Mutating an antibody Fv against a putative gamma-glutamylcyclotransferase

The target, a putative gamma-glutamylcyclotransferase from Leotiomycetes: MDSFSGSSSAAKIVDDDNKKQIYSPPTGKPPSDHKANRNIMLEKFQANAKPSLGQYTYIPKPFFFYGSLTDPQRLQEVLQLPTPPALKPARVKSYKIMLWGQYPALVDGPTNSYVDGMACVVETEKQQEMLEHYETTVYSVEGIRITIEGEEVAGRTFMWAGDPTELMGGTWSLEEWENGVEEEMASHFRALED

The starting Fv, with VH and VL each numbered sequentially: VH: QVQLKESGPGLVAPSQSLSITCTVSGFSLSLSLVHWVRQPPGKGLEWLGIIMIPGPTLYDSALMSRLSISKDNSKSQVFLKMNSLQSTDTAMYYCASSTLTPEELENYWGQGTLVTVSA VL: DVLMTQTPLSLPVSLGDQASISCRSSQIPQHKNQKNYLEWYLQKPGQSPKLLIYKVSNRLSGVPDRFSGSGSGTDFTLKISGVEAEDLGVYYCFQKLGTKYTFGGGTQLEIK

All structures and effects on binding described here are computed predictions, not measurements.

The first mutant, VL G98L+T99I, alters CDR-L3, where VL G98 hydrogen-bonds through its backbone to target T137 and VL T99 rests against target V138. It comes out far behind the starting design, its parent, in the prediction. The leucine keeps the backbone bond and reaches target A161, but the isoleucine only grazes V138, and VH loses contacts with target E77, Q80 and W100. The added bulk may push the Fv out of position.

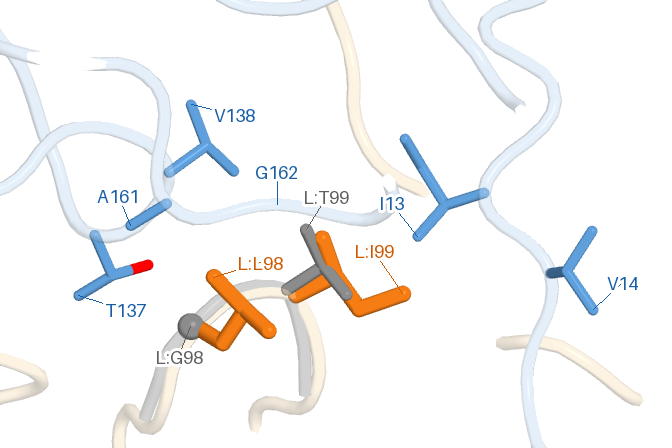
VL G98L+T99I near target T137, V138 and A161, with the old binder overlaid on the new pose, old side chains in gray, new ones in orange and target residues in blue. These views use one predicted model apiece and draw its polar contacts as dashes; the text goes by what most predictions agree on, which may be fewer bonds.

VL Q34F+G98W replaces a CDR-L1 glutamine that brushes target T137 and A161, along with the same glycine. The pair is expected to hurt badly. The Fv adopts a different pose, with the tryptophan bonded to T137 and lying on target G162, and the phenylalanine making no lasting contact. Both mutants that enlarge VL 98 fare poorly, suggesting limited room, although neither isolates that mutation.

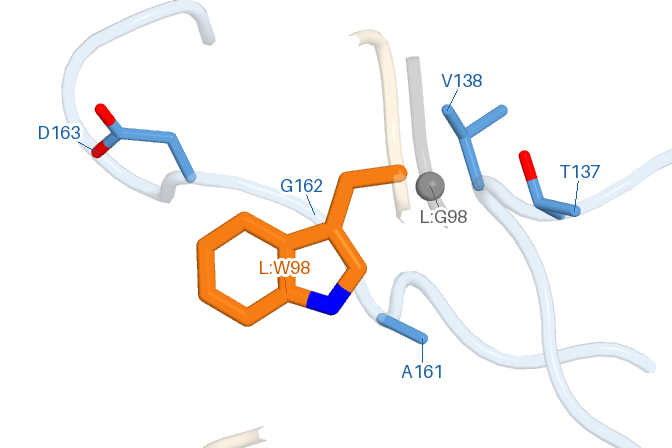
VL G98W beside target T137, A161 and G162.

In VH M52A+Y108F with VL K96R, the CDR-H2 methionine originally lies against target W100 and T136, the tyrosine has no stable contact, and the lysine skims target T137. The prediction is essentially unchanged. The alanine hardly reaches the target, but VL T99 picks up W100 as the pose shifts, perhaps compensating.

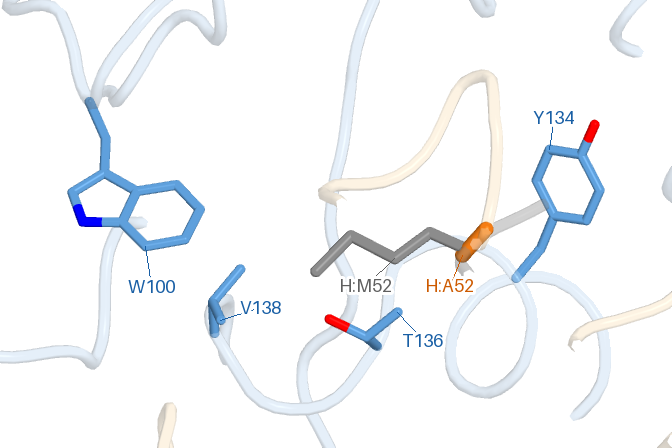
VH M52A among target W100, Y134, T136 and V138.

VH P54D+L100E with VL Y101L changes a CDR-H2 proline on target Y103 and Y134, a CDR-H3 leucine on target E129, M130 and H133, and a CDR-L3 tyrosine hydrogen-bonded to target T137. This mutant comes out level with the parent in the prediction. The aspartate forms a salt bridge with target R74 and the glutamate with target K126, though it also sits near the like-charged E129. The leucine loses T137, and the VL salt bridges to target E129 and E132 disappear, so gains and losses plausibly cancel.

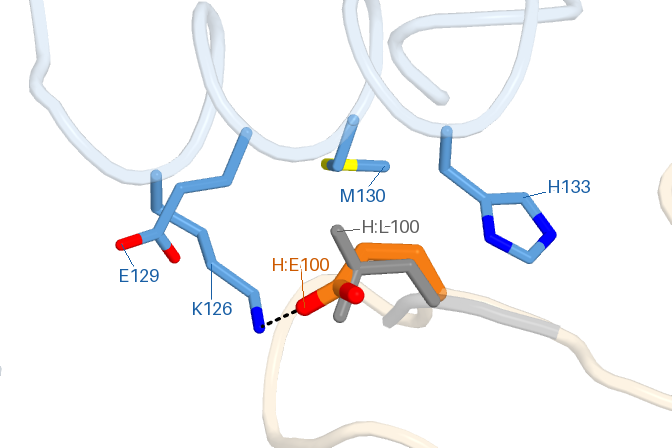
VH L100E near target K126, E129, M130 and H133, with the old binder overlaid on the new pose.

VH E106L with VL S61M changes residues in CDR-H3 and CDR-L2 that have no steady hold on the target. In the prediction it falls far behind. No reliable pose emerges, so contacts cannot explain the result.

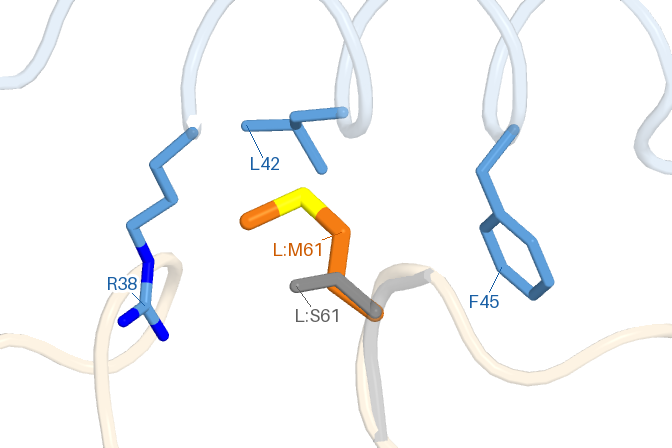
VL S61M overlaid on the parent's pose, with target R38, L42 and F45.

VH L31N+T101F replaces a CDR-H1 leucine resting on target E77 and a CDR-H3 threonine at the fringe of target Q80, K126 and M130. These mutations are expected to hurt. The pose changes, and neither new side chain does more than graze the target. Lost packing against the E77 helix may contribute.

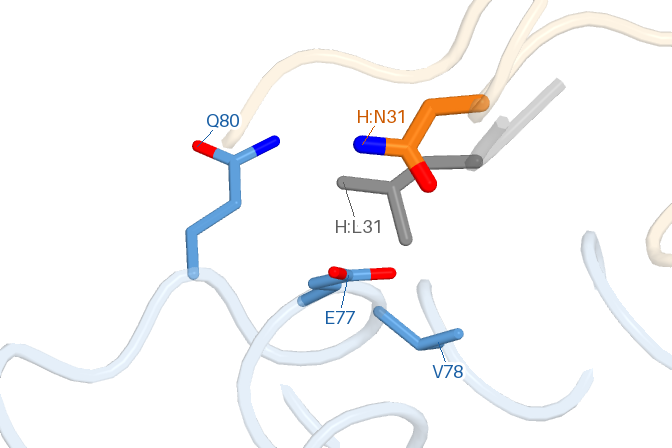
VH L31N beside target E77, V78 and Q80.

VH L33Y+Y59W with VL T99N alters residues that lie, respectively, against target H133 and T136, target V14, and target V138. The prediction puts it behind the parent. The new tyrosine keeps the leucine's partners, but the tryptophan loses V14, and the asparagine trades V138 for hydrogen bonds to target E166 and the D163 backbone. These polar contacts apparently do not repay the losses, which include the bond from VH S30 to target E77.

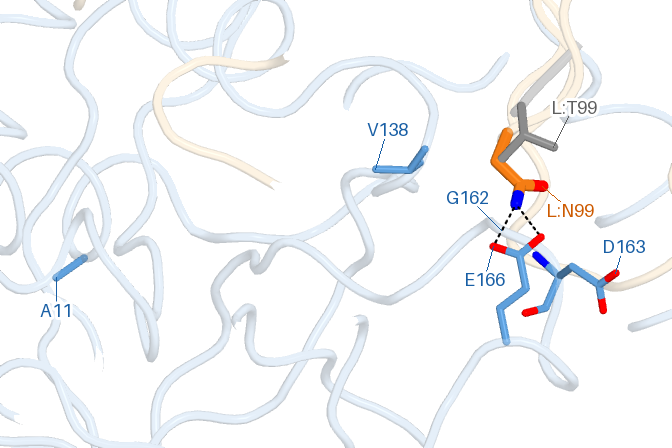
VL T99N near target V138, D163 and E166.

In VH S30K+G55L with VL T102D, the CDR-H1 serine starts out hydrogen-bonded to target E77, the CDR-H2 glycine is marginally in touch with target Y103, and the threonine has no stable partner. The mutant is expected to hurt greatly. The lysine forms a salt bridge with E77 and the leucine's backbone bonds to Y103, but in a different pose. These favorable-looking contacts do not account for the decline.

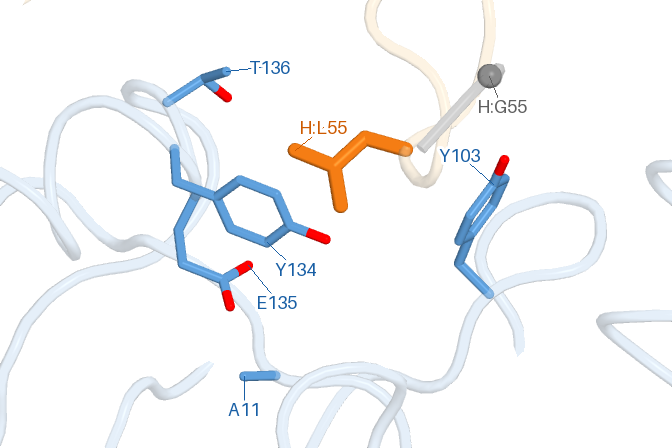
VH G55L near target Y103 and Y134, with the old binder overlaid on the new pose.

VL K55Y+Y101R replaces the CDR-L2 lysine paired with target E129 and the tyrosine bonded to target T137. It finishes well behind in the prediction. Neither replacement holds onto the target and the Fv docks differently, probably because both polar anchors go at once.

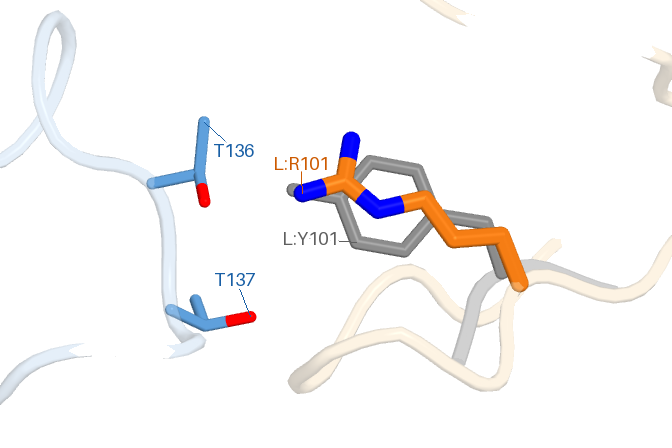
VL Y101R near target T136 and T137, with the old binder overlaid on the new pose.

VH L31F with VL Y37D+Y101D changes the leucine on target E77 and the tyrosines of CDR-L1 and CDR-L3 that meet target T137. A large loss is predicted. In a new pose, the phenylalanine spreads over target R74, E77 and V78, while the aspartates all but abandon T137. Short, charged side chains seem poor substitutes for the rings around this loop.

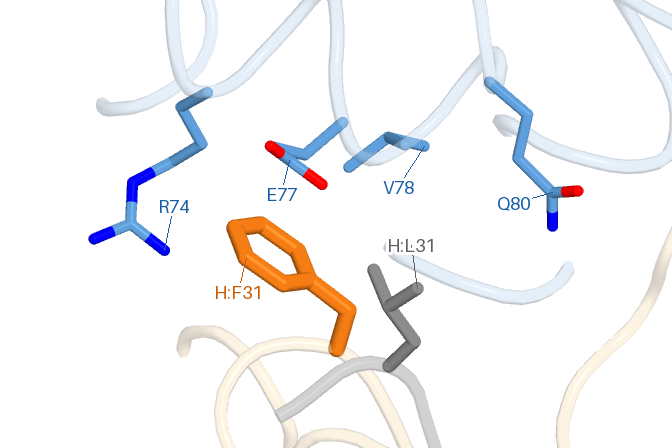
VH L31F beside target R74, E77 and V78.

VH T99I+P102K alters CDR-H3, where the threonine brushes target H133 and the proline sits against target Q80 and M130. It is expected neither to help nor to hurt. The isoleucine stays peripheral, while the lysine preserves the proline's packing, presumably with its long aliphatic stem, and bonds to the Q80 backbone. Losing the bond from VH S30 to target E77 may offset that gain.

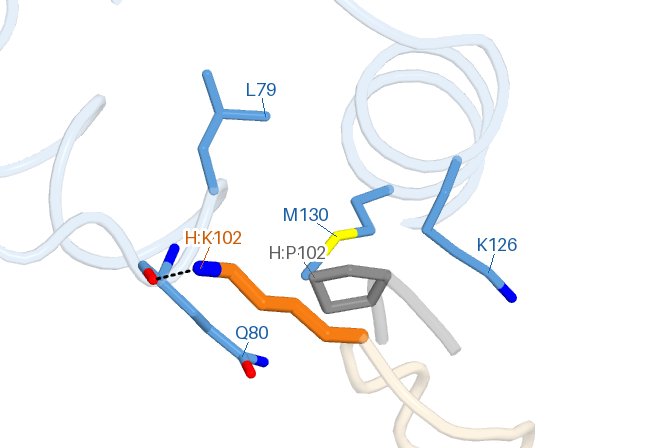
VH P102K near target Q80 and M130.

VH L100I with VL K96M changes the leucine on target E129, M130 and H133 and the lysine at the edge of target T137. This mutant comes out ahead in the prediction and becomes the parent. The isoleucine retains the packing and adds a backbone hydrogen bond to target Q80, while VH S98 gains a bond to H133 and the VH T101 backbone one to target K126. The branched hydrophobic side chain may seat CDR-H3 better on this helix. The methionine scarcely meets T137, but an indirect contribution cannot be excluded.

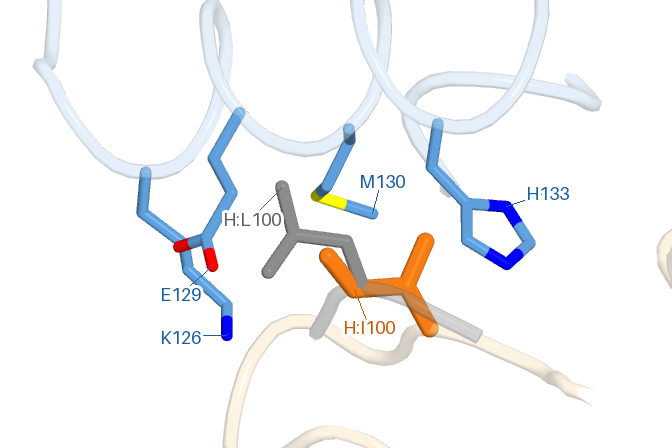
VH L100I against target K126, E129, M130 and H133.

VH S98D with VL P29L+Y101L replaces the CDR-H3 serine bonded to target H133, a CDR-L1 proline without stable contacts, and the tyrosine bonded to target T137. It trails the new parent by a wide margin in the prediction. The aspartate keeps only the backbone bond to H133, neither leucine engages, and VL N33 lets go of target E142. A rearranged CDR-L1 may be responsible, since VL Y101L appeared earlier without a net penalty.

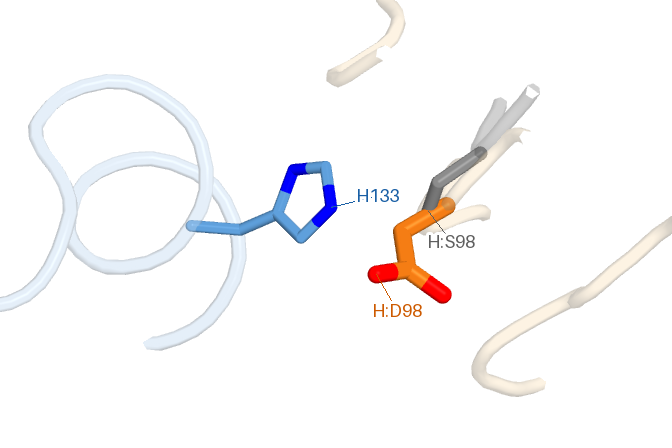
VH S98D beside target H133.

VH L58D+E104P with VL L97F changes a CDR-H2 leucine lying on target W100 and V138, and residues that only skim target K126 and T137. The combination is expected to hurt severely. None of the replacements maintains contact, and the grip of CDR-H3 on target E129 and H133 loosens. A carboxylate is probably ill suited to the hydrophobic W100 and V138 patch.

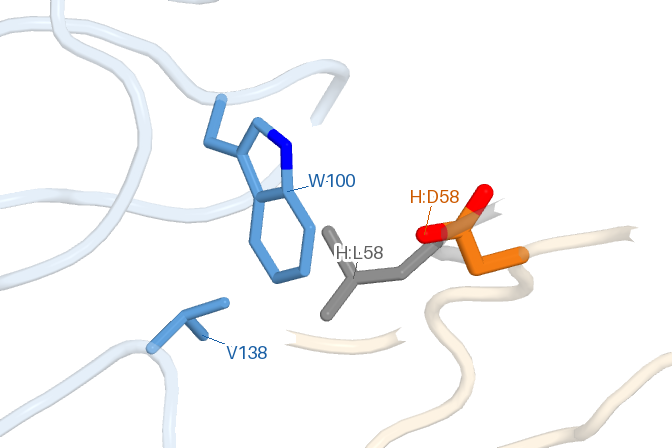
VH L58D near target W100 and V138.

VH P54A+P56A+S98D replaces the CDR-H2 prolines, the first on target Y103 and Y134 and the second on target W100 and Y103, together with the serine at target H133. It is expected to help, and all three mutations are carried forward. The alanines preserve those contacts, VH A54 also reaches target W177, and VH A56 adds a backbone bond to Y103. Removing proline frees a backbone amide and relaxes the loop, which may improve its fit along this strand. The aspartate again keeps only the backbone bond to H133, so its own contribution is uncertain.

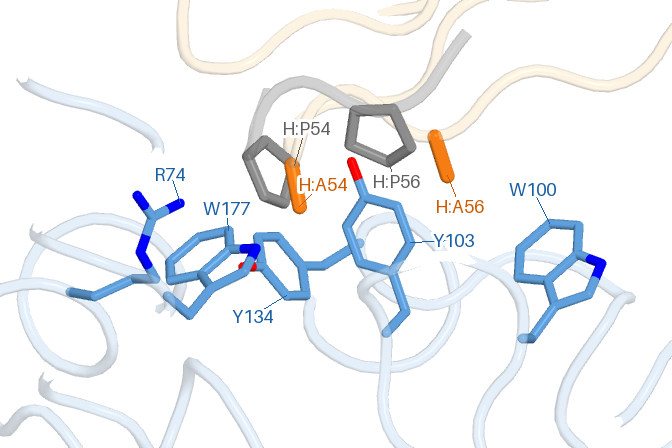
VH P54A+P56A among target W100, Y103, Y134 and W177.

VH L33I+T99R with VL Y101L alters the CDR-H1 leucine on target H133 and T136, the threonine grazing H133, and the tyrosine bonded to target T137. The prediction places it behind the parent. The isoleucine loses T136, the leucine loses T137, and the arginine remains peripheral. VH L58 also leaves target V138, suggesting a weakened hold on the whole loop.

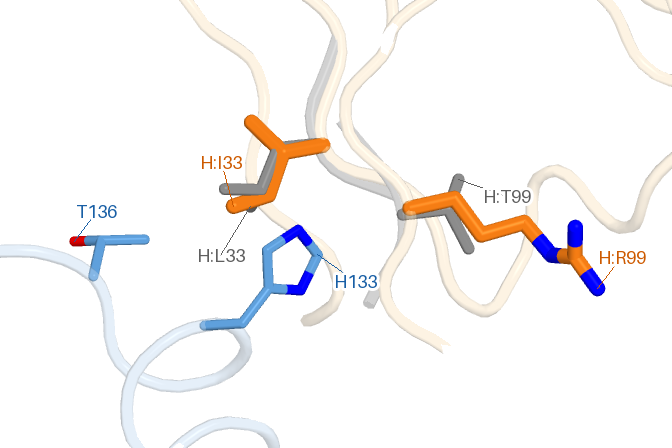
VH L33I+T99R near target H133 and T136, with the old binder overlaid on the new pose.

VL N33S+N58D+R59K changes a CDR-L1 asparagine that bonds to and rests on target E142, plus CDR-L2 residues with no steady contacts. Predicted binding stays about the same. The serine gives up the packing but keeps the hydrogen bond, which may be sufficient here, and the other replacements stay unengaged.

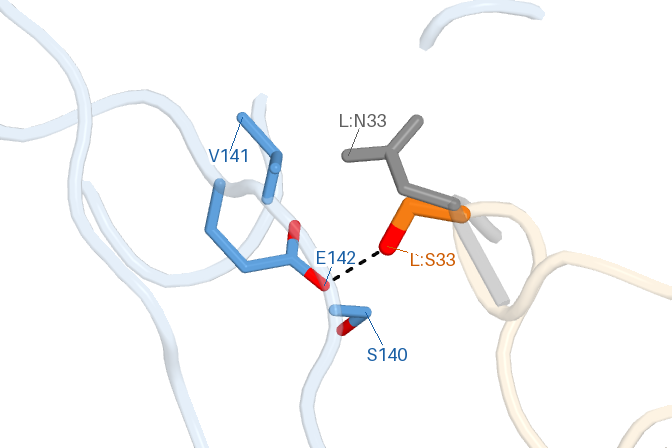
VL N33S beside target E142, with the old binder overlaid on the new pose.

The best design therefore carries VH P54A+P56A+S98D+L100I and VL K96M. It comes out far ahead of the start in the prediction, with a confidently modelled interface.

Its sequence is: VH: QVQLKESGPGLVAPSQSLSITCTVSGFSLSLSLVHWVRQPPGKGLEWLGIIMIAGATLYDSALMSRLSISKDNSKSQVFLKMNSLQSTDTAMYYCASDTITPEELENYWGQGTLVTVSA VL: DVLMTQTPLSLPVSLGDQASISCRSSQIPQHKNQKNYLEWYLQKPGQSPKLLIYKVSNRLSGVPDRFSGSGSGTDFTLKISGVEAEDLGVYYCFQMLGTKYTFGGGTQLEIK

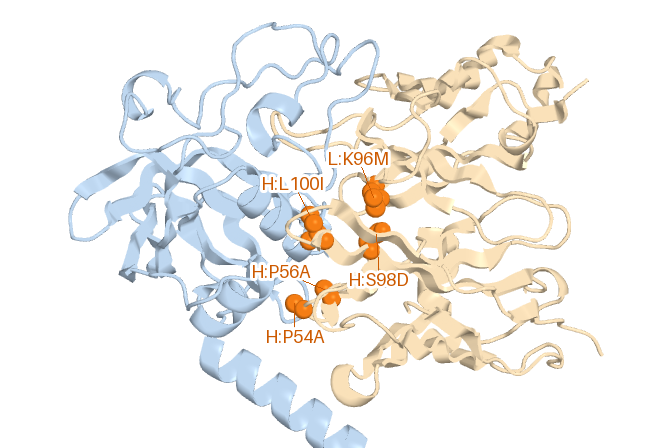
The final complex, with the target in pale blue, the binder in pale orange and side chains that differ from the start as orange spheres.

Although no mutation was tried alone, the predictions favor a consistent pattern. The target helix from K126 to Y134 suits a hydrophobic isoleucine at VH 100, backbone hydrogen bonds from CDR-H3, and lysines at VL 35 and 55 opposite target E132 and E129. Target W100, Y103 and Y134 suit small residues with available backbone groups at VH 54 to 56, flanked by leucine at VH 58. The target loop from T136 to V138 is best held by VH L33, VL Y37, VL Y101, VL T99 and a glycine at VL 98, while target E142 accepts a small hydrogen-bond donor at VL 33. The predictions argue against bulk at VL 98, acidic replacements at VH 58 or around target T137, and giving up several existing anchors together, even where new contacts appear in return.